# Side-chain changes in a minibinder against a YCII-related domain-containing protein

The target was a YCII-related domain-containing protein.

Target sequence: MRALLARFLMKYLMFYELAADGLSKAQANFPAHQARLVEFHKAGTLLMAGPYGAPPIGAIGIFTSRAAAEAFVAGDPFVINGVVGKYSIHDWSEALAP

Starting binder sequence: SNNFHYNFDEEDIILLARVYRSAKRQAKIVGGGNKKLFKQLKQMMKIIKKAIKLIKKLLKGDEEAQPEIDELIEELERILEDILQ

The two are predicted to dock like this:
Amino acid sequence: MRALLARFLMKYLMFYELAADGLSKAQANFPAHQARLVEFHKAGTLLMAGPYGAPPIGAIGIFTSRAAAEAFVAGDPFVINGVVGKYSIHDWSEALAP
Amino acid sequence: SNNFHYNFDEEDIILLARVYRSAKRQAKIVGGGNKKLFKQLKQMMKIIKKAIKLIKKLLKGDEEAQPEIDELIEELERILEDILQ
Repeated sequence: MRALLARFLMKYLMFYELAADGLSKAQANFPAHQARLVEFHKAGTLLMAGPYGAPPIGAIGIFTSRAAAEAFVAGDPFVINGVVGKYSIHDWSEALAP
Repeated sequence: SNNFHYNFDEEDIILLARVYRSAKRQAKIVGGGNKKLFKQLKQMMKIIKKAIKLIKKLLKGDEEAQPEIDELIEELERILEDILQ
């Protein structure tokens, strides 16, 4: 029991860092990037996402599986077209959430 | 393991309650966008709510609750295994 419950509570933090010139490319790529966020959110695999910094210096996303996070990154126009310079995916234990 | 009688404690209640809230949030997010997952999450919530109530009775000495708890947990585990595959 407890092992399966713990696996269900495990989430996957995707961490984006913008490329040095990433903001200059963001506007052109944003519609396709936003559509991908909505697609994964409606599928139930992306729970929450948003940029950090003012102006933005990166973004995070919380996924229900590592496979979903990796799939999102692989087809993300922000990664493909150099808006994002670096990414990482981490196990994230949901200790407290709304 | 082939343990016929799992020894439940208050930490099981806390963990089940956390899973209930996570399933509720995910169900709200997915809605009609993934009908199979939505049904699985709603069924998990129903099972967990009933299991928590019965585990509390068990911890107060109602040992007759044990067989029904065991059935609910087996069903919960089947749903979780399908979601997590």

All structures and outcomes described here were computed predictions, and none was verified by measurement.

## p.Lys39Arg

Carrying p.Lys39Arg, the modelled complex appeared about as stable as that of the starting design, which remained the template (the best design so far). Binder position 39, in helix 2, made no lasting contact with the target as either lysine or arginine, and the change preserved its positive charge.

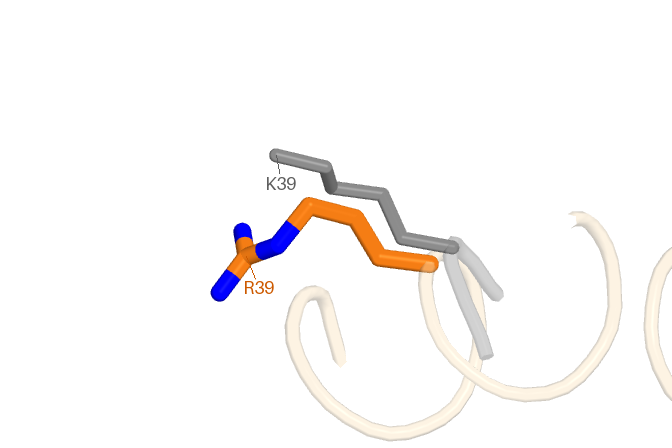
The p.Lys39Arg site, with the old side chain in gray and the new in orange; target residues, blue in close-ups, were too distant to be drawn. In every panel, a dashed line is a polar contact in that particular model; the discussion ignores those that don't recur across predictions.

## p.Leu80Thr and p.Leu84Tyr

Together, p.Leu80Thr and p.Leu84Tyr were predicted to be detrimental to binding relative to the template, and were not kept. In binder helix 3, Thr80 still lay against target Leu4 and Phe8. Leu84 had rested on target Arg7 and Phe8, whereas Tyr84 hydrogen-bonded to their backbones and packed only against Arg7. Binder Leu76 reached target Leu5, but binder Gln26 left target Phe8. The hydrogen bonds may not have repaid the poorer nonpolar cover of that ring.

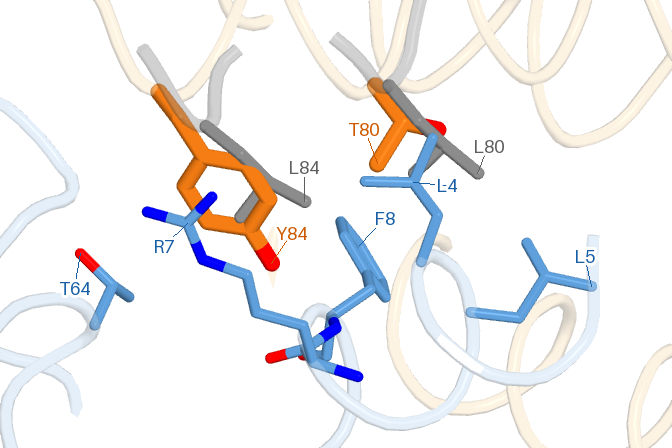
Changes p.Leu80Thr and p.Leu84Tyr with target Leu4, Arg7 and Phe8.

## p.Tyr6Gln, p.Asn34Trp and p.Leu80Ile

The variant with p.Tyr6Gln, p.Asn34Trp and p.Leu80Ile was expected to bind far more weakly than the template, and was discarded. In the template's loops, Tyr6 had grazed target Met1 and Asn34 had hydrogen-bonded to the backbone of target Ala43, while Leu80 in helix 3 had covered target Leu4 and Phe8. The variant could not be placed reliably on the target, so its contacts offered no explanation.

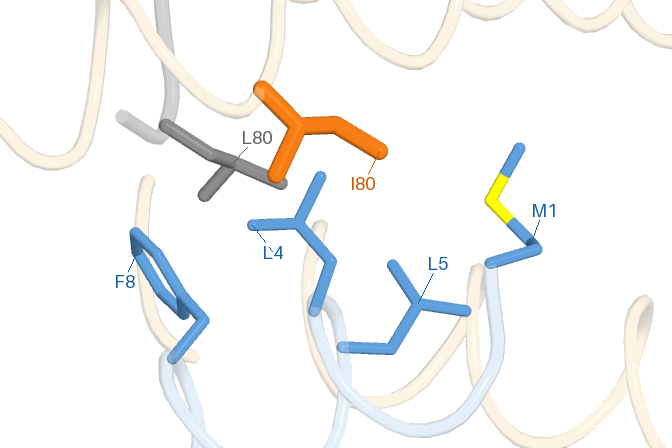
Change p.Leu80Ile with target Met1, Leu4, Leu5 and Phe8.

## p.Ser22Glu and p.Lys57Ala

Combining p.Ser22Glu and p.Lys57Ala gave a predicted gain in affinity, and this variant became the template. In binder helix 1, Ser22 had scarcely reached the target. The longer Glu22 lay against target Phe8, Leu9 and Lys11 and formed a salt bridge with Lys11, although it approached the like charge of target Glu94. Binder Arg25 lost its hydrogen bond to the backbone of target Pro98. Position 57, in helix 2, had no stable contact before or after, making Glu22 a plausible contributor, but neither change was tested alone.

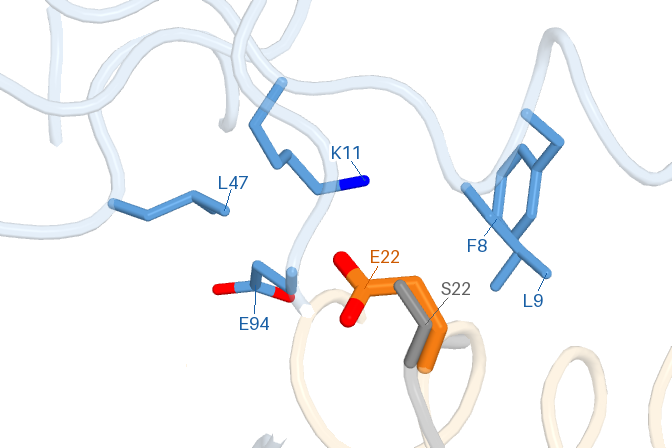
Change p.Ser22Glu with target Phe8, Leu9, Lys11 and Glu94.

## p.Tyr6His

The p.Tyr6His variant showed essentially unchanged predicted binding, and the template stood. Binder Tyr6 had hydrogen-bonded to target Arg2 in this template, whereas His6 held no persistent contact. That loop hydrogen bond seemed to be worth little, as is common where water competes for polar groups.

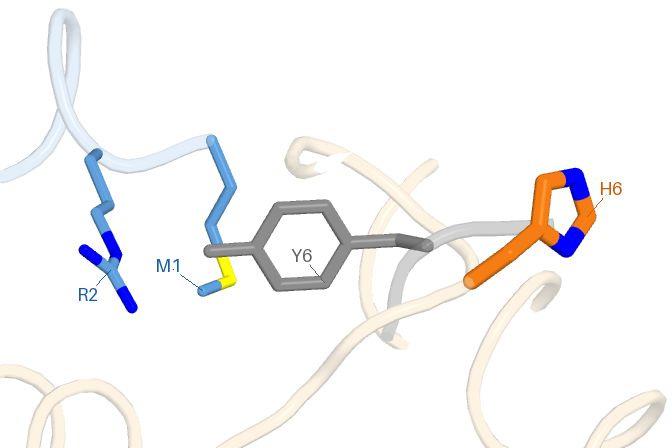
Change p.Tyr6His with target Met1 and Arg2.

## p.Glu11Ala, p.Glu22Ser and p.Val30Ala

With p.Glu11Ala, p.Glu22Ser and p.Val30Ala, all in helix 1, computed binding stayed about level, and the template was retained. The salt bridges from binder Glu11 and Asp9 to target Arg2 disappeared, as did that from binder Glu22 to target Lys11. Val30 had rested on target Gly44, while Ala30 only brushed target Lys42. New hydrogen bonds, from Ser22 to target Glu94 and from the binder's Asn7 backbone to target Arg2, may have compensated. In this combination, at least, Glu22 was dispensable.

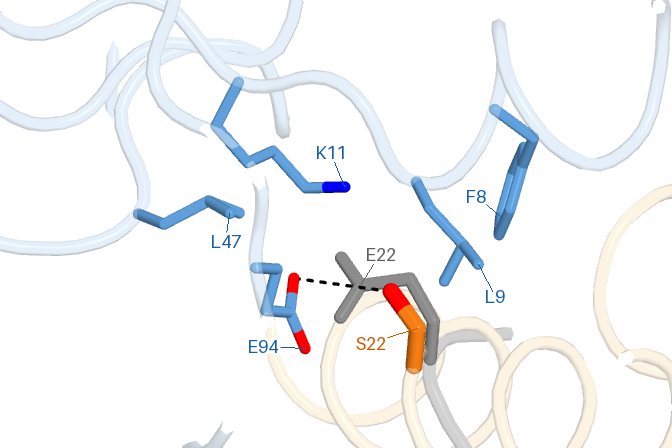
Change p.Glu22Ser with target Phe8, Leu9, Lys11 and Glu94.

## p.Tyr6His, p.Glu22Ser and p.Arg25Gln

Carrying p.Tyr6His, p.Glu22Ser and p.Arg25Gln, the modelled complex appeared less stable than the template's, and the changes were dropped. His6 again lost the hydrogen bond to target Arg2, and Ser22 made only marginal contacts. In helix 1, Gln25 stayed against target Pro98 but lacked the salt bridge of Arg25 to target Glu94. Since the first two changes had been tolerated in other variants, weakening positions 22 and 25 together may have caused the loss.

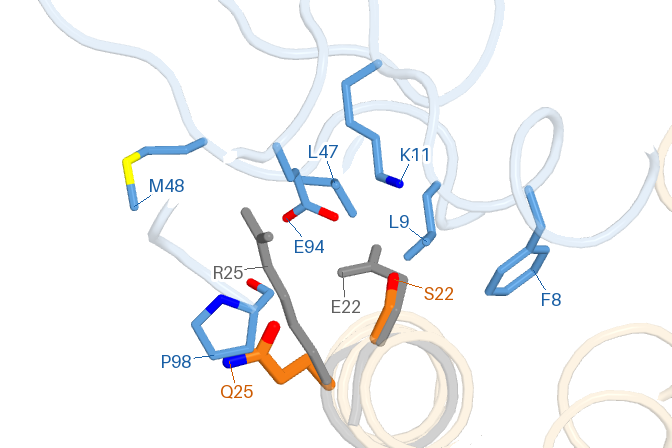
Changes p.Glu22Ser and p.Arg25Gln with target Lys11, Glu94 and Pro98.

## p.Gln26Ser

The change p.Gln26Ser was predicted to be detrimental to binding relative to the template, and was not adopted. Gln26, in helix 1, had lain against target Phe8, while the shorter serine merely skimmed target Leu47. Binder Arg25 and Val30 also parted from target Pro98 and Gly44, respectively, and Arg25 neared the positive target Lys11. Position 26 apparently needed enough length to reach the target surface.

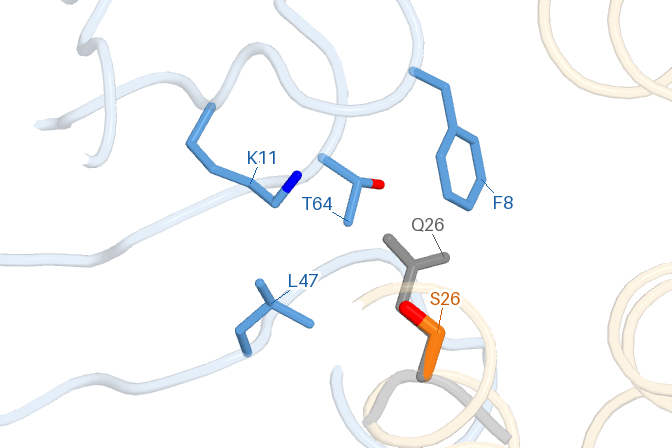
Change p.Gln26Ser with target Phe8, Lys11, Leu47 and Thr64.

## p.Glu81Asp

The p.Glu81Asp variant was expected to bind about as tightly as the template, which stayed in place. In helix 3, the shorter aspartate kept both the negative charge and the contact with target Leu4. Binder Arg25 moved off target Pro98 at no evident cost.

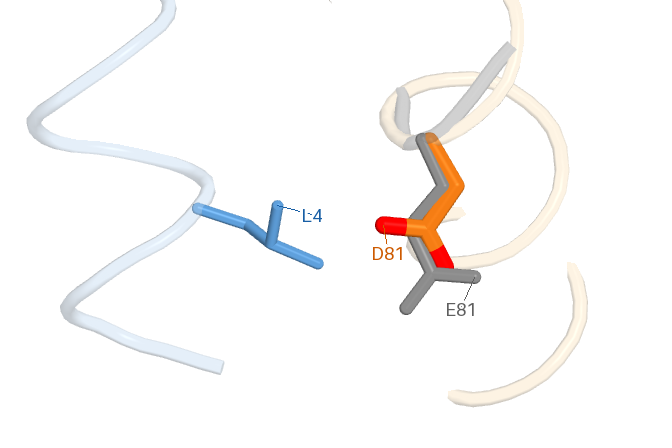
Change p.Glu81Asp with target Leu4.

## p.Ile14Pro, p.Gln26Arg and p.Ile73Leu

The combination of p.Ile14Pro, p.Gln26Arg and p.Ile73Leu brought a predicted affinity gain and became the template. Arg26 kept the contact with target Phe8 and extended to target Leu47 and Thr64. Leu73, in helix 3, met target Met1 as isoleucine had. Position 14, in helix 1, remained without a regular target contact, and proline usually strains a helix.

Elsewhere, binder Leu76 and Ile83 reached target Met1 and Phe8, respectively, and the binder's Asn7 backbone hydrogen-bonded to target Arg2. Binder Phe8 and Asp12 left target Met1, and binder Asp9 lost its salt bridge to target Arg2. The reach of arginine offered one explanation for the gain, though it was not isolated.

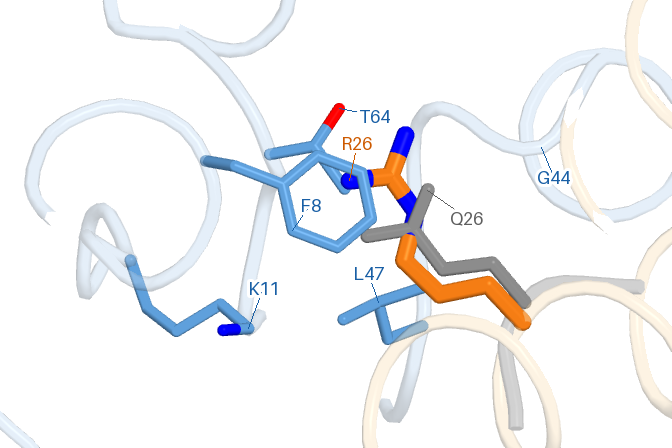
Change p.Gln26Arg with target Phe8, Leu47 and Thr64.

## p.Val19Tyr, p.Arg21Phe and p.Arg26Glu

The variant with p.Val19Tyr, p.Arg21Phe and p.Arg26Glu showed greatly reduced predicted binding and was rejected. In the template's helix 1, Val19 had nestled among target Leu5, Phe8 and Leu9, Arg21 had grazed target Pro98, and Arg26 had spanned target Phe8, Leu47 and Thr64. No trustworthy arrangement of the new complex emerged. Crowding by tyrosine or the charge reversal at position 26 could have contributed, but both remained conjecture.

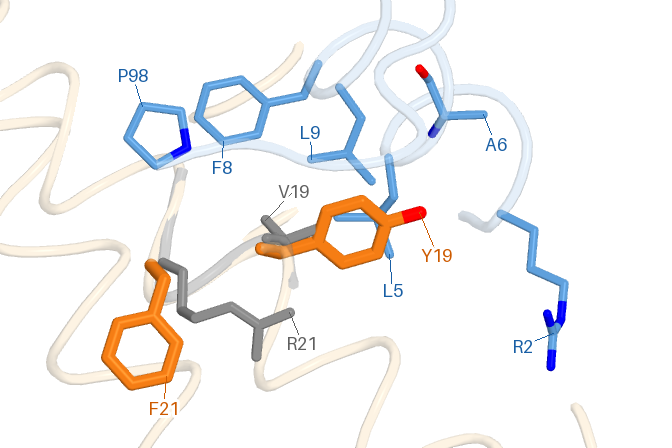
Changes p.Val19Tyr and p.Arg21Phe with target Leu5, Phe8, Leu9 and Pro98.

## p.Arg25Trp

With p.Arg25Trp, computed binding went up, and the variant became the template. Position 25 exchanged its salt bridge to target Glu94 for packing against target Leu47 and Met48, suggesting that covering this nonpolar patch with a broad ring was worth more than the charge pair.

Binder Arg26 gained a hydrogen bond to the backbone of target Phe8, and binder Glu22 no longer sat near the negative target Glu94. Binder Arg18 reached target Ala97, but approached target Lys11 and lost its hydrogen bond to the Glu94 backbone, while binder Leu16 left target Leu5.

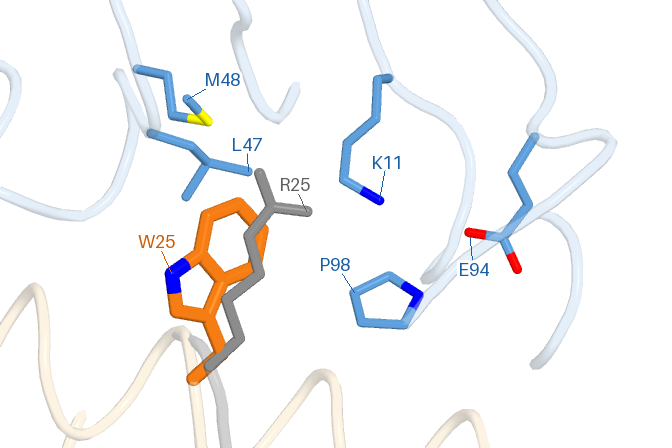
Change p.Arg25Trp with target Leu47, Met48 and Glu94.

## p.Arg26Gln, p.Val30Ile and p.Gly33Gln

Carrying p.Arg26Gln, p.Val30Ile and p.Gly33Gln, the modelled complex appeared less stable than the template's, and the variant was set aside. Gln26 still touched target Phe8 and Leu47, but lost target Thr64 and the hydrogen bond to the Phe8 backbone. Ile30 met target Lys42 instead of Gly44. In the adjoining loop, where glycine had brushed Lys42, Gln33 hydrogen-bonded to target His41.

Binder Ile29 came away from target His41 and Leu47. A poorer fit at this end of helix 1 may have outweighed new contacts of binder Ala23 with target Phe8 and of Trp25 with target Pro98.

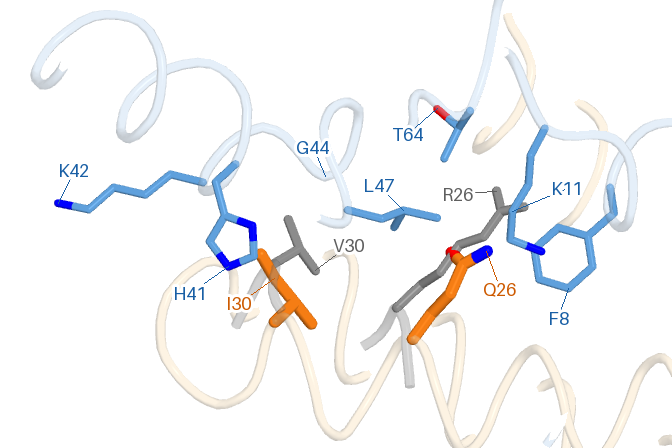
Changes p.Arg26Gln and p.Val30Ile with target Phe8, Lys42, Gly44, Leu47 and Thr64.

## p.Phe8Val

The change p.Phe8Val was predicted to be roughly neutral for binding, and was not carried forward. The binder's own Phe8, in a loop, had only skirted target Arg2, and valine did likewise. Binder Asp9 regained its salt bridge to Arg2, and binder Leu15 and Leu16 met target Arg2 and Leu5, respectively, without apparent benefit.

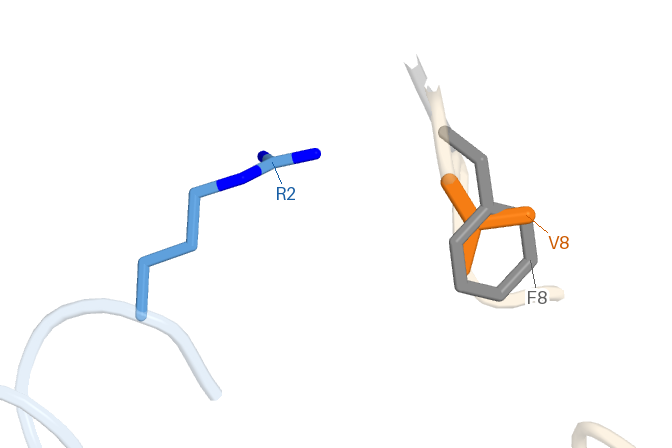
Binder change p.Phe8Val with target Arg2.

## p.Arg18Tyr, p.Arg21Val and p.Ile29Arg

The variant with p.Arg18Tyr, p.Arg21Val and p.Ile29Arg, all in helix 1, was expected to bind far more weakly than the template, and was discarded. Tyr18 stayed against target Leu9 and Ala97 but lacked arginine's salt bridge to target Glu94. Val21 touched target Pro98 without the former hydrogen bond to its backbone. Arg29 kept the contacts with target His41 and Leu47 and added a hydrogen bond to the Leu47 backbone, yet binder Arg26 lost its packing on Leu47, and binder Asn34 that on target Ala43.

Binder Glu22 also neared Glu94 again. Lost polar partners and a new charge beside a nonpolar patch could both have been costly.

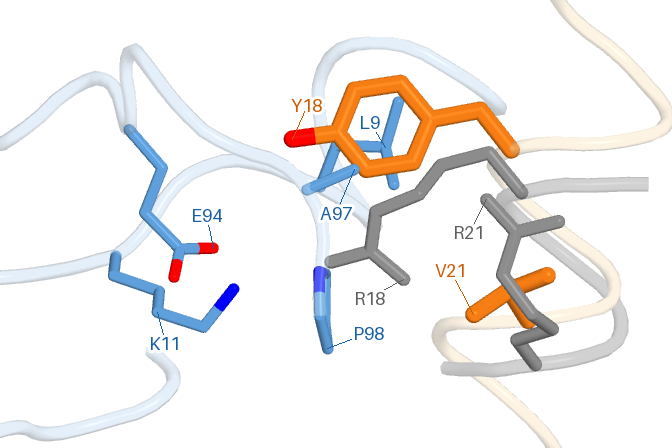
Changes p.Arg18Tyr and p.Arg21Val with target Leu9, Glu94, Ala97 and Pro98.

## p.Val30Asp

The change p.Val30Asp alone produced a large predicted loss of affinity, so the template was retained. Val30 had rested on target Gly44, whereas Asp30 made only glancing contact with target Lys42. Binder Arg26 and Asn34 lost packing against target Thr64 and Ala43, respectively, and binder Glu22 approached target Glu94, though the binder's Ile29 backbone gained a hydrogen bond to target His41. Because alanine had been tolerated here in an earlier combination, the likelier cause was a carboxylate partly shielded from water without a partner, rather than loss of the Gly44 contact itself.

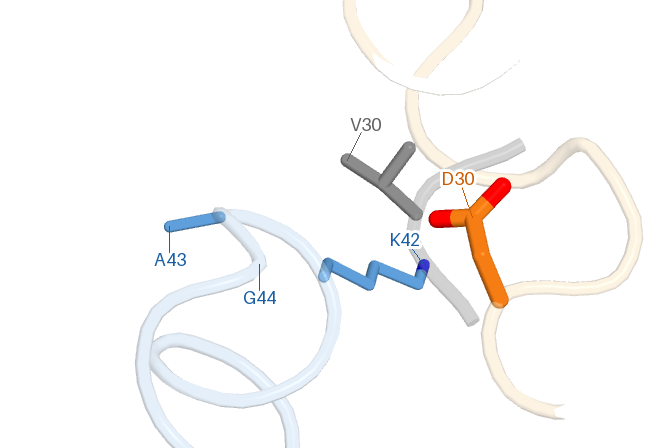
Change p.Val30Asp with target Lys42, Ala43 and Gly44.

## p.Leu80Phe

The p.Leu80Phe variant showed reduced predicted binding relative to the template and was not kept. Phe80 added target Leu5 to leucine's contacts with target Leu4 and Phe8. However, binder Glu77 lost its hydrogen bond to the backbone of target Met1, Glu81 left target Leu4, and the binder's Asn7 backbone released target Arg2. Binder Asp9, Leu15 and Leu16 regained contacts with target Arg2 or Leu5, but the larger ring probably disturbed the seating of helix 3.

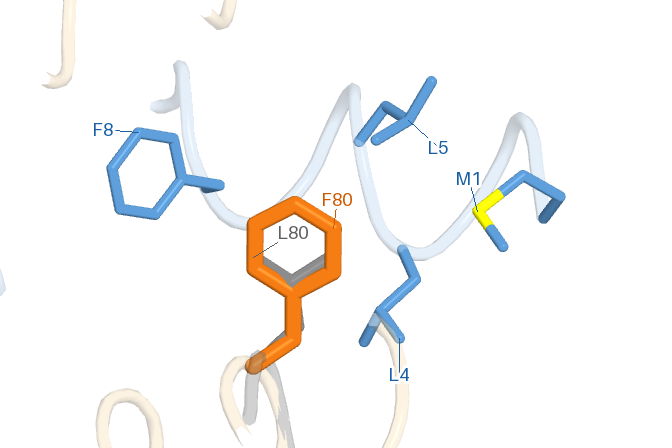
Change p.Leu80Phe with target Met1, Leu4, Leu5 and Phe8.

## The final design and the target's preferences

The best design overall was the p.Arg25Trp variant, which also carried p.Ile14Pro, p.Ser22Glu, p.Gln26Arg, p.Lys57Ala and p.Ile73Leu. It was predicted to bind far better than the starting design, through a confidently modelled interface.

Final binder sequence: SNNFHYNFDEEDIPLLARVYREAKWRAKIVGGGNKKLFKQLKQMMKIIKKAIKLIKALLKGDEEAQPEIDELLEELERILEDILQ

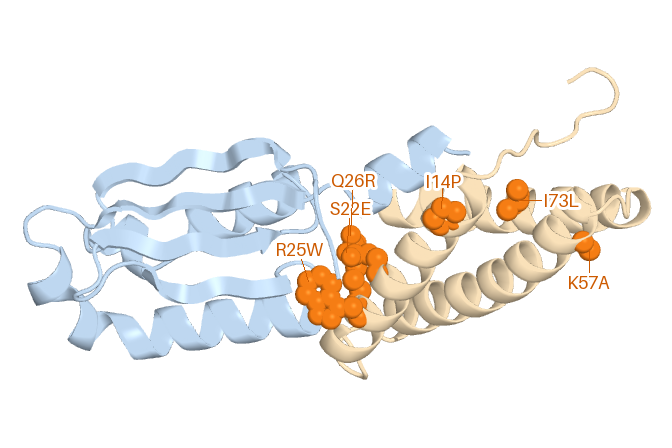
The whole final complex, with the target in pale blue, the binder in pale orange and the side chains that differ from the start as orange spheres.

The predictions favored nonpolar cover of the target helix bearing Leu4, Leu5, Phe8 and Leu9. Binder Val19, Leu41, Met44, Leu80, Ile83 and Leu84 surrounded target Phe8, while binder Leu15 met Leu5, and Leu73, Leu76 and Glu77 held target Met1. Leucine appeared best suited to position 80, where phenylalanine fared worse alone, and threonine and isoleucine did so in combinations.

Along binder helix 1, the predictions favored a large aromatic side chain at position 25 against target Leu47 and Met48, the only gain traced to a single change. They also favored a long side chain at 26, with arginine in the best designs, and a small nonpolar one at 30. Combined changes gave less direct support to Arg18 paired with target Glu94, a compact Val19, Arg21 at the backbone of target Pro98, a nonpolar Ile29 and, more tentatively, Glu22 paired with target Lys11.

The single changes at binder positions 6, 8, 39 and 81 made little predicted difference. What the predictions most clearly disfavored was a short side chain at 26, a negative charge at 30 and added bulk at 80.